# Mutating a minibinder against an iron-sulfur cluster carrier protein

Target, iron-sulfur cluster carrier protein: MADCNNCPSKNKCSSQQKENCGKEDFRFPQNALSEIKRVIPVISGKGGVGKSSITSMLAVLMRRKGYKTAILDADVTGPSIPRMFGLKSGGVQGDNNGMYPVTTHNDIRVMSVNLLLKEEDQPVVWRGPVIAGAIKQFWSDVIWEDIDYMFIDMPPGTGDVPLTVFQSLPVDGVIIATSPQELVSVIVKKAVHMANKMNIEVAGIVENMSYVLCPDCGKRIDVFGSGKTEEIASAMGIPFLGKVPMDLNIAKLSDLGEIEKFTGDYLDFCIEYLEERFPV

Starting binder: SEEEQLEILEEMLEIIEENSEGVEELVEEIREAFKEGDYQKLLDLREDLKEAGVSKEVMEELQDIVEEQMKKGRENERVFLFMIIILAAAGSQ

Predicted starting complex, target first:
């Protein structure tokens, strides 16, 4: 257990996973047909910050760079991830080896409780611990095959479900999604405190809905002010990884199930940072 | 063991059978899917599970069973995924 030289996955462990390998009494085994190199949850303090859009765009950008990419959708309050990628809820398949994720048009592998439902618009009203159990099971028993980067779209908030998942999955680092409309200092501090308590690296902060672009001249308009999230990140020693505008094209693509077509460079630095910090 | 996992599954199936009408064949098919290790067979039964008409009160009992197995550390066993699929399908009223 503490001897990485004899570990079957030693060449595939992240630098953070290697640091934590000997301490993982609660670590779940992966399916023998699966190998996932990097695990990067996306968390937020509240719903409504566009966390699922950030998660989707990060996965799209990683896939465009040629990485084998997966999304584990842990936010069951709506079918945001499946809808953004145009995935139908009845599309999950299985065989005698196990259950398989659904594959997007550009070969991103996705699993979600919402994809297990027979009909697309069914609500999921499970207790948080049960949701956490389902996500652990998707991690351990779904046949993901070889994956370079898995993003996890975590439930909103910083309650017990994220803590339970962080204790059980080999998380490399988390991305905090926030917006300028929140009490950013309080929400970020709670998320950082939770990550530190679990000995999990905070990879950085992404501020969504940060600005708009003037439709006439393209000028950036900081409707909610600027610099506050960056100052908080700096004061806490956390990388600030990007500002994402309120972009009507993202909303339109998401409604059409075509998020894989998005264009924009505002998360390019975030992707480059993740590649350097969590190489595969 | 498979016998222990089947006993856990039987606890859920008993609650469904006691609180729904005309589900005896459905319960047997789920049991057979588990014994065969056939996830696709269980997935194919999702519509029948939806039609069983499981109440909110029964859903709470089913979730109690799931949480009990989590306390025992069974989240990586095959029966747990069967339980999750059953919850998803049964609760999709």
């Amino acid at each position: 257990m503490a001897d990485c030289n004899n570990c079957p996955s030693k060449n595939k462990c992240s630098s953070q996973q290697k640091e934590n390998c000997g301490k993982e009494d609660f670590r779940f085994p992966q399916n023998a047909l699966s190998e996932i190199k990097r695990v990067i949850p996306v968390i937020s303090g509240k719903g409504g910050v566009g966390k699922s859009s950030i998660t989707s765009m990060l996965a799209v950008l990683m896939r465009r760079k040629g990485y084998k990419t997966a999304i584990l959708d842990a936010d069951v309050t709506g079918p945001s991830i499946p809808r953004m990628f145009g995935l139908k809820s009845g599309g999950v398949q299985g065989d005698n080896n196990g259950m398989y994720p659904v594959t997007t048009h550009n070969d991103i592998r996705v699993m979600s409780v919402n994809l297990l439902l027979k009909e697309e618009d069914q609500p999921v009203v499970w207790r948080g611990p049960v949701i956490a159990g389902a996500i652990k099971q998707f991690w351990s028993d779904v046949i993901w095959e070889d994956i370079d980067y898995m993003f996890i779209d975590m439930p909103p908030g910083t309650g017990d479900v994220p803590l339970t998942v962080f204790q059980s999955l080999p998380v490399d680092g988390v991305i905090i999604a926030t917006s300028p409309q929140e009490l950013v200092s309080v929400i970020v501090k709670k998320a950082v405190h939770m990550a530190n308590k679990m000995n999990i690296e905070v990879a950085g902060i992404v501020e969504n809905m940060s600005y708009v672009l003037c439709p006439d001249c393209g000028k950036r308009i900081d409707v909610f002010g600027s610099g506050k999230t960056e100052e908080i990140a700096s004061a806490m020693g956390i990388p600030f990884l990007g500002k994402v505008p309120m972009d009507l094209n993202i909303a339109k693509l998401s409604d059409l199930g075509e998020i894989e077509k998005f264009t924009g460079d505002y998360l390019d630095f975030c992707i480059e940072y993740l590649e350097e910090r969590f190489p595969v | 063991s498979e016998e222990e996992q089947l006993e856990i599954l039987e606890e859920m199936l008993e609650i469904i059978e006691e609180n729904s009408e005309g589900v005896e064949e459905l319960v047997e098919e789920i049991r057979e899917a588990f014994k065969e290790g056939d996830y696709q067979k269980l997935l194919d039964l999702r519509e029948d599970l939806k039609e069983a008409g499981v109440s909110k009160e029964v859903m709470e009992e089913l979730q109690d069973i799931v949480e009990e197995q989590m306390k025992k550390g069974r989240e990586n066993e095959r029966v747990f995924l069967f339980m999750i699929i059953i919850l998803a399908a049964a609760g999709s009223q």

All structures and binding effects described here were predicted by computation, not measured in a laboratory.

## L87G

The starting binder served as the template, the best design so far, against which a candidate was judged. The mutation L87G removed the side chain of Leu87 in binder helix 5, which rested against the target's Trp126. Taken on its own, L87G appeared to disfavor predicted binding strongly.

The candidate could not be placed on the target with confidence. Glycine offers no side chain to cover an aromatic ring and tends to destabilize helices, so either effect may have contributed. Leu87 was kept.

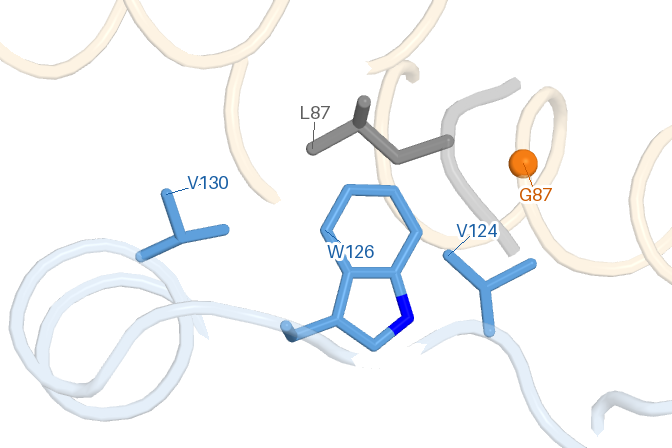
L87G beside target Val124, Trp126 and Val130, with the old side chain in gray, the new residue in orange and target residues in blue. In every panel, a dashed line is a polar contact in that particular model; some don't hold up in repeat predictions, and the text doesn't count them.

## D64E and S92N

Asp64 in binder helix 4 formed a salt bridge with target Arg127, while the binder's loop residue Ser92 lay against target Gln122. Together, D64E and S92N were likely a major setback for predicted binding.

No reliable model of the complex emerged. Glutamate retains the charge of aspartate but reaches farther, which might have disturbed the salt bridge, although the mutations could not be judged separately. Neither was retained.

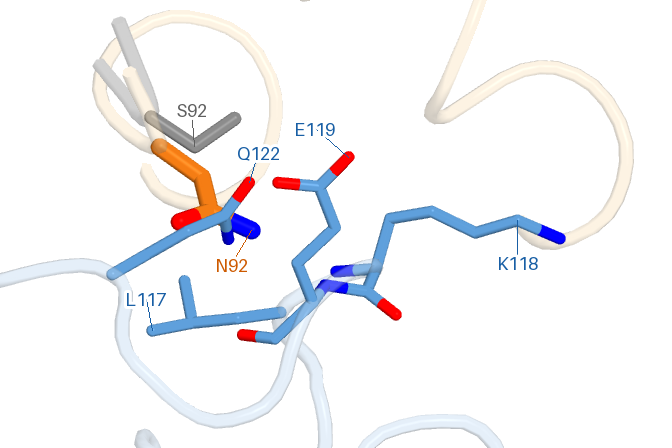
S92N, with the candidate laid onto the earlier design's pose, near target Leu117, Lys118, Glu119 and Gln122.

## M70Q and N76K

Met70 in binder helix 4 contacted target Pro129 and Gly133, and Asn76, in the following loop, only grazed target Pro29, Gln137 and Ser140. With M70Q and N76K, the models suggested, the binder might well bind the target more avidly.

Gln70 made a hydrogen bond to the backbone of Pro129, and Lys76 lay against target Phe28 and Pro29, whose rings suit the long hydrocarbon stem of lysine. Binder Arg46 also gained packing and a backbone hydrogen bond at target Gly90. Either mutation could have supplied the benefit, and both entered the template.

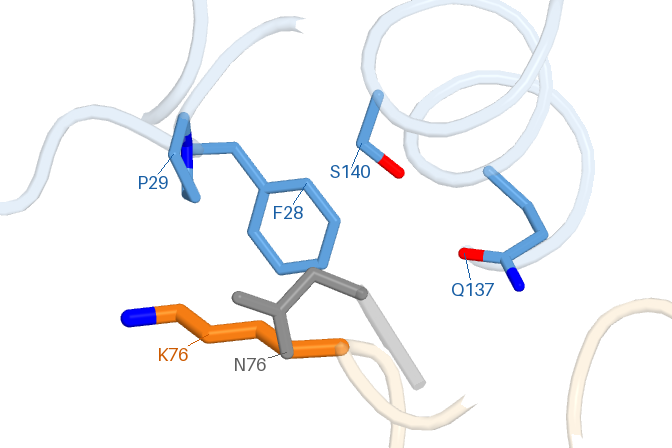
N76K with target Phe28, Pro29, Gln137 and Ser140.

## D64Q

This candidate replaced binder Asp64, the salt-bridge partner of target Arg127, with neutral glutamine. Once D64Q was considered, binding was expected to decrease sharply relative to the template.

Gln64 held Arg127 by a hydrogen bond only. The arginine also lost its hydrogen bond to the backbone of binder Glu60 and its packing with binder Gln63, and new contacts with target Val125 and Asp141 did not compensate. Read alongside the D64E candidate, this suggested that a short, charged side chain positioned Arg127 best. Asp64 stayed.

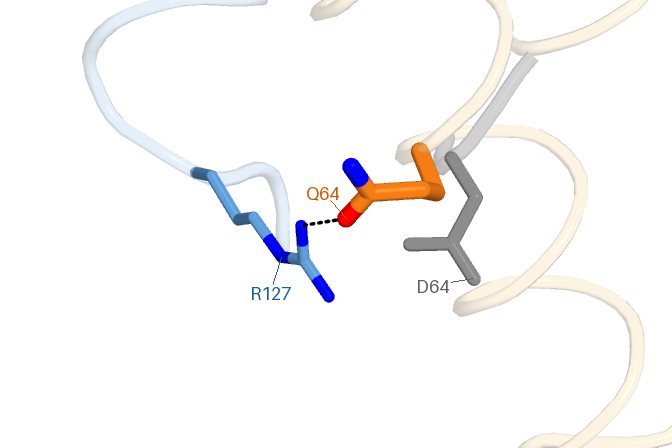
D64Q beside target Arg127.

## Q40E

Gln40 in binder helix 3 sat against target Gly94 and hydrogen-bonded to its backbone. In silico, Q40E was expected to lower affinity for the target greatly.

Glu40 made only marginal contact with target Gly94 and Asp95. Glutamate resembles glutamine in shape, but it cannot donate a hydrogen bond to a backbone carbonyl, and Asp95 may have repelled its charge. The template was unchanged.

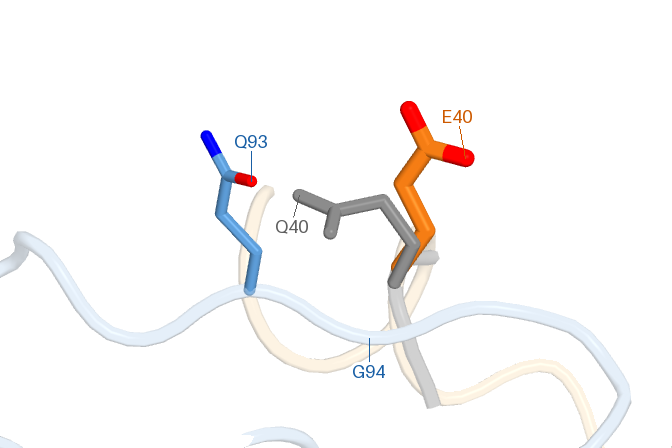
Q40E with target Gln93 and Gly94.

## L87A

Binder Leu87, which lay on target Trp126, was next shortened to alanine. By itself, L87A appeared to disfavor binding heavily in the models.

Ala87 scarcely reached the tryptophan, and added contacts elsewhere, including one from binder Met59 to the same residue, did not make up the difference. Because alanine suits helices well, the result pointed to lost hydrophobic packing as a problem shared with L87G. Leucine again remained.

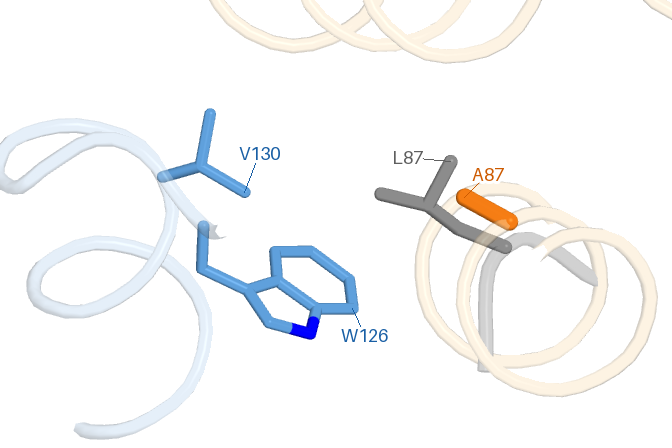
L87A with target Trp126 and Val130.

## D38E and E60P

Asp38, in a binder loop, brushed target Asp95 and Asn96. Glu60 in binder helix 4 engaged target Arg127 through a salt bridge and a backbone hydrogen bond. The pairing of D38E with E60P was likely a setback for computed affinity.

Glu38 remained peripheral. Pro60 preserved the backbone hydrogen bond but not the salt bridge. Elsewhere, binder Gln40 lost its packing with target Gly94, while binder Ser92 gained a hydrogen bond to target Gln122. The missing charge beside Arg127 was a plausible cause, though E60P was not tested alone. Both mutations were dropped.

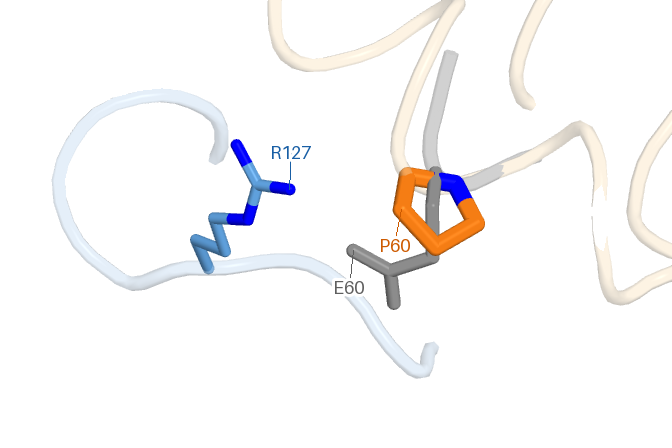
E60P beside target Arg127.

## E36H and Q93W

Glu36 in binder helix 2 lay just within reach of target Asn96, and the binder's C-terminal Gln93 had no consistent partner. With E36H and Q93W, the prediction was that the binder might well bind less avidly.

His36 stayed at the margin, and Trp93 found no lasting contact. Binder Glu67 no longer rested on target Val130, but the contacts gave no clear explanation for the decline. The candidate was set aside.

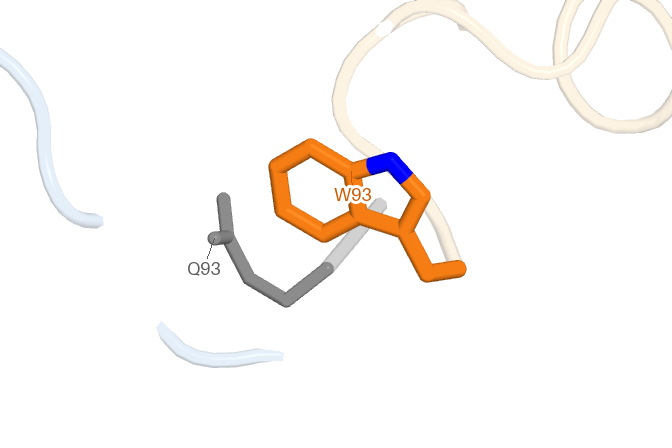
Q93W, with the old binder laid onto the new pose and no target residue close enough to be drawn.

## G91Q

Gly91 in binder helix 5 made only glancing contact with target Gln122. Once G91Q was introduced, binding was expected to stay about level with the template.

Gln91 formed a hydrogen bond to the backbone of target Pro123, and binder Leu81 picked up contact with target Phe138. A new hydrogen bond often merely replaces one made with water, which may explain the lack of gain. Gly91 was retained.

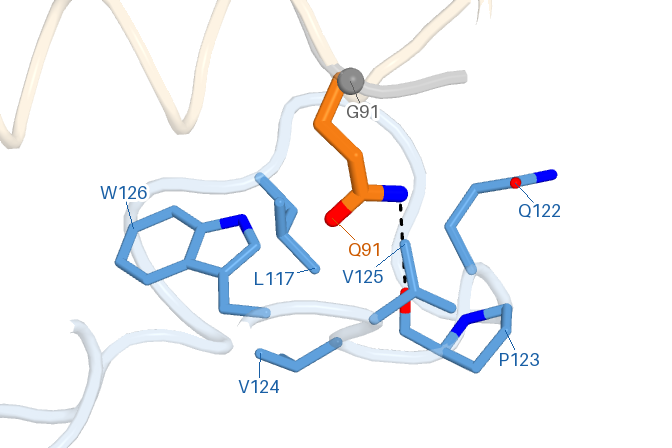
G91Q with target Leu117 and the stretch from Gln122 to Trp126.

## K50H and L81M

Lys50 in binder helix 3 lay against target Lys118 and formed a salt bridge with target Glu119. Leu81 in binder helix 5 contacted target Met99 and Gln137. In silico, K50H and L81M together were expected to raise affinity.

His50 kept the Lys118 contact but gave up the salt bridge. Met81 retained the partners of leucine and also reached target Phe138, perhaps because its unbranched chain adapted more readily. Binder Tyr39 gained packing with Met99 and a hydrogen bond to target Asp141, although binder Gln40 lost packing with target Gly94. A better fit around Met99 may have outweighed the losses, but neither mutation could be credited alone. This candidate became the template.

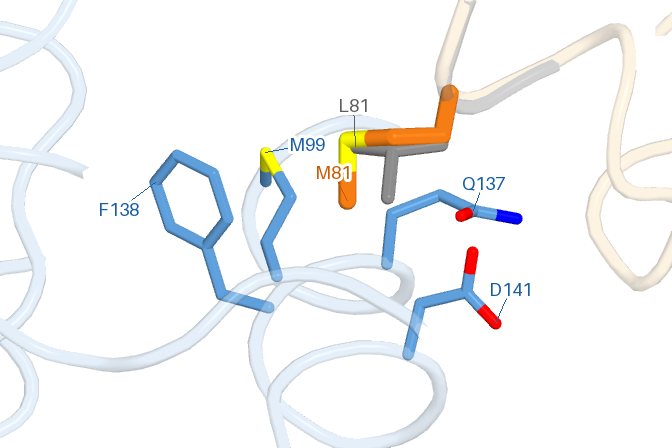
L81M with target Met99, Gln137, Phe138 and Asp141.

## R46Q and E47Q

In binder helix 3, Arg46 lay against target Gly90 and hydrogen-bonded to the target backbone there and at Leu116, while Glu47 rested on target Lys118. For predicted binding, R46Q with E47Q was likely a wash.

Gln46 kept the bond to Leu116 but let go of Gly90, and Gln47 still met Lys118. Unless opposing effects cancelled, the original charges and the Gly90 contacts were dispensable. The template kept Arg46 and Glu47.

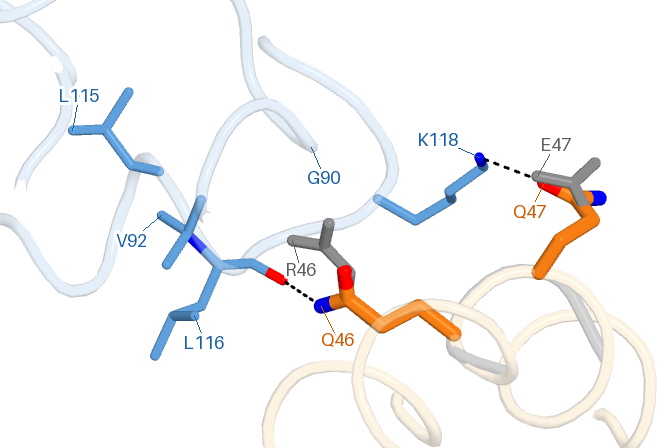
R46Q and E47Q with target Gly90, Val92, Leu115, Leu116 and Lys118.

## E47N and M81Y

Binder Glu47 adjoined target Lys118, and binder Met81 fitted against target Met99, Gln137 and Phe138. Taken as a pair, E47N and M81Y appeared to disfavor modelled binding strongly.

Asn47 still touched Lys118. Tyr81 left Met99 and Phe138, lying against target Gln137 and Asp141 and hydrogen-bonding to target Ser140 and, through its backbone, Gln137. Binder Tyr39 also lost contact with Met99. The rigid ring at position 81 may have been too bulky, although a cost from E47N could not be excluded. Neither mutation was carried forward.

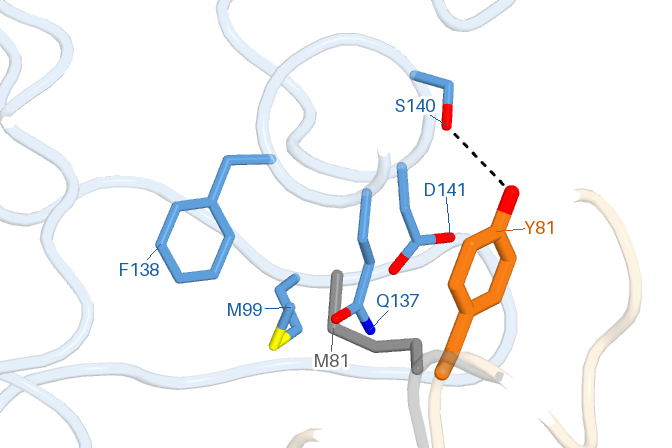
M81Y with target Met99, Gln137, Phe138, Ser140 and Asp141.

## M81D and S92N

Here binder Met81, with its contacts to target Met99, Gln137 and Phe138, became aspartate, and binder Ser92, by now only skimming target Gln122, became asparagine. With M81D and S92N, the models indicated, the binder might well bind much as before.

Asp81 hydrogen-bonded to Gln137 through side chain and backbone, but sat near the like charge of target Asp141. Binder Tyr39 lost its contacts with Met99 and Asp141, and Asn92 remained marginal. The polar bonds may have offset the lost packing, so position 81 did not seem to require a hydrophobic residue. The tolerance of S92N here also cast suspicion on its earlier companion, D64E. The template stood.

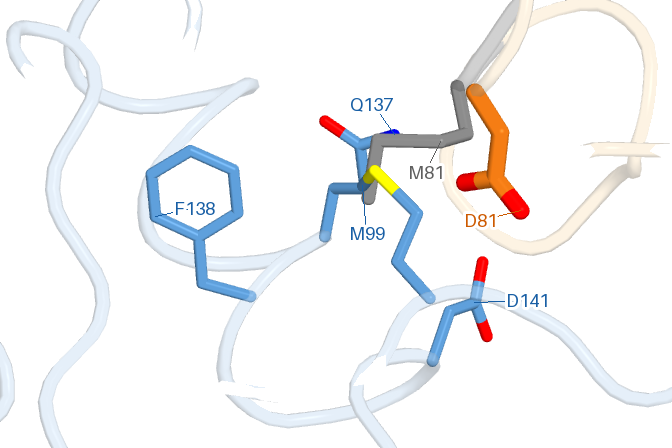
M81D with target Met99, Gln137, Phe138 and Asp141.

## Y39R

Tyr39 in binder helix 3 lay across target Gly94, Gly98 and Met99 and hydrogen-bonded to target Asp141. In silico, Y39R was expected to raise affinity for the target.

Arg39 preserved that packing, formed a salt bridge with Asp141 and hydrogen-bonded to the target backbone at Asp95 and Asn96. Binder Met81 also came into contact with Asp141. Arginine probably suited this acidic patch because its stem replaced the ring's packing while its positive tip served both carboxylate and backbone. The mutation was adopted.

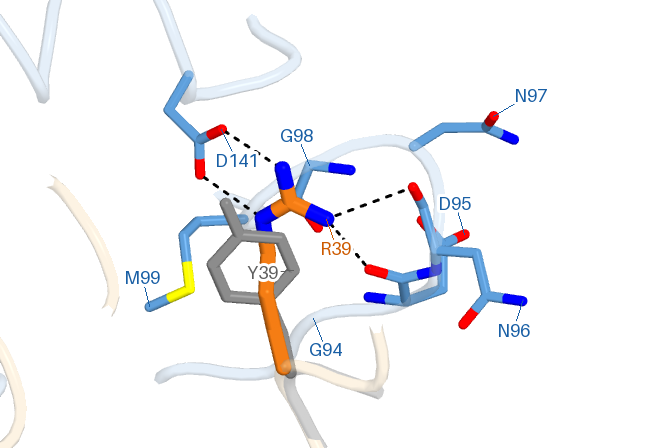
Y39R with target Asp141 and the stretch from Gly94 to Met99.

## What the target asked of a binder

The best design combined Y39R, K50H, M70Q, N76K and L81M. It had a confidently modelled interface and was predicted to bind far better than the starting binder.

Final sequence: SEEEQLEILEEMLEIIEENSEGVEELVEEIREAFKEGDRQKLLDLREDLHEAGVSKEVMEELQDIVEEQQKKGREKERVFMFMIIILAAAGSQ

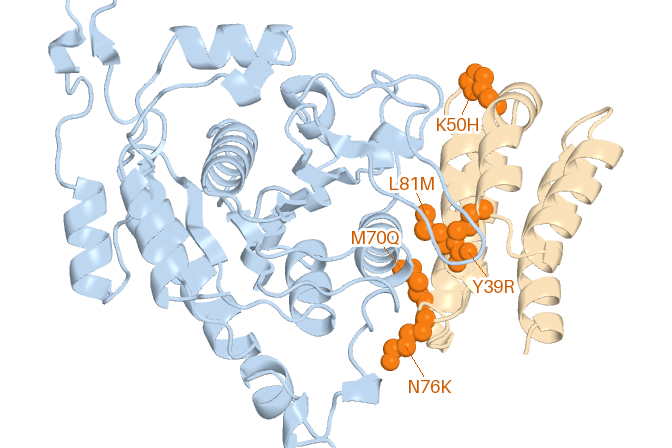
The final complex, with the target in pale blue, the binder in pale orange and side chains that differ from the start as orange spheres.

The predictions most clearly favored a binder with arginine at 39 to pair with target Asp141, glutamine at 40 to bond to the backbone of target Gly94, aspartate at 64 to hold target Arg127, and a substantial hydrophobic side chain, leucine, at 87 against target Trp126. Binder Glu60 and Glu67 completed the acidic group around Arg127, and binder Ile84 and Ala88 added packing on Trp126, though of these only Glu60 was varied.

On the weaker evidence of paired mutations, the predictions favored binder Gln70 with Lys76, and His50 with Met81. Position 81 accepted flexible methionine or small, polar aspartate, while positions 46, 47 and 91 tolerated glutamine without gain. The predictions argued against shrinking Leu87, placing an acid at 40 or neutralizing Asp64 and, less certainly, against lengthening Asp64, proline at 60, an aromatic ring at 81, and histidine at 36 combined with tryptophan at 93.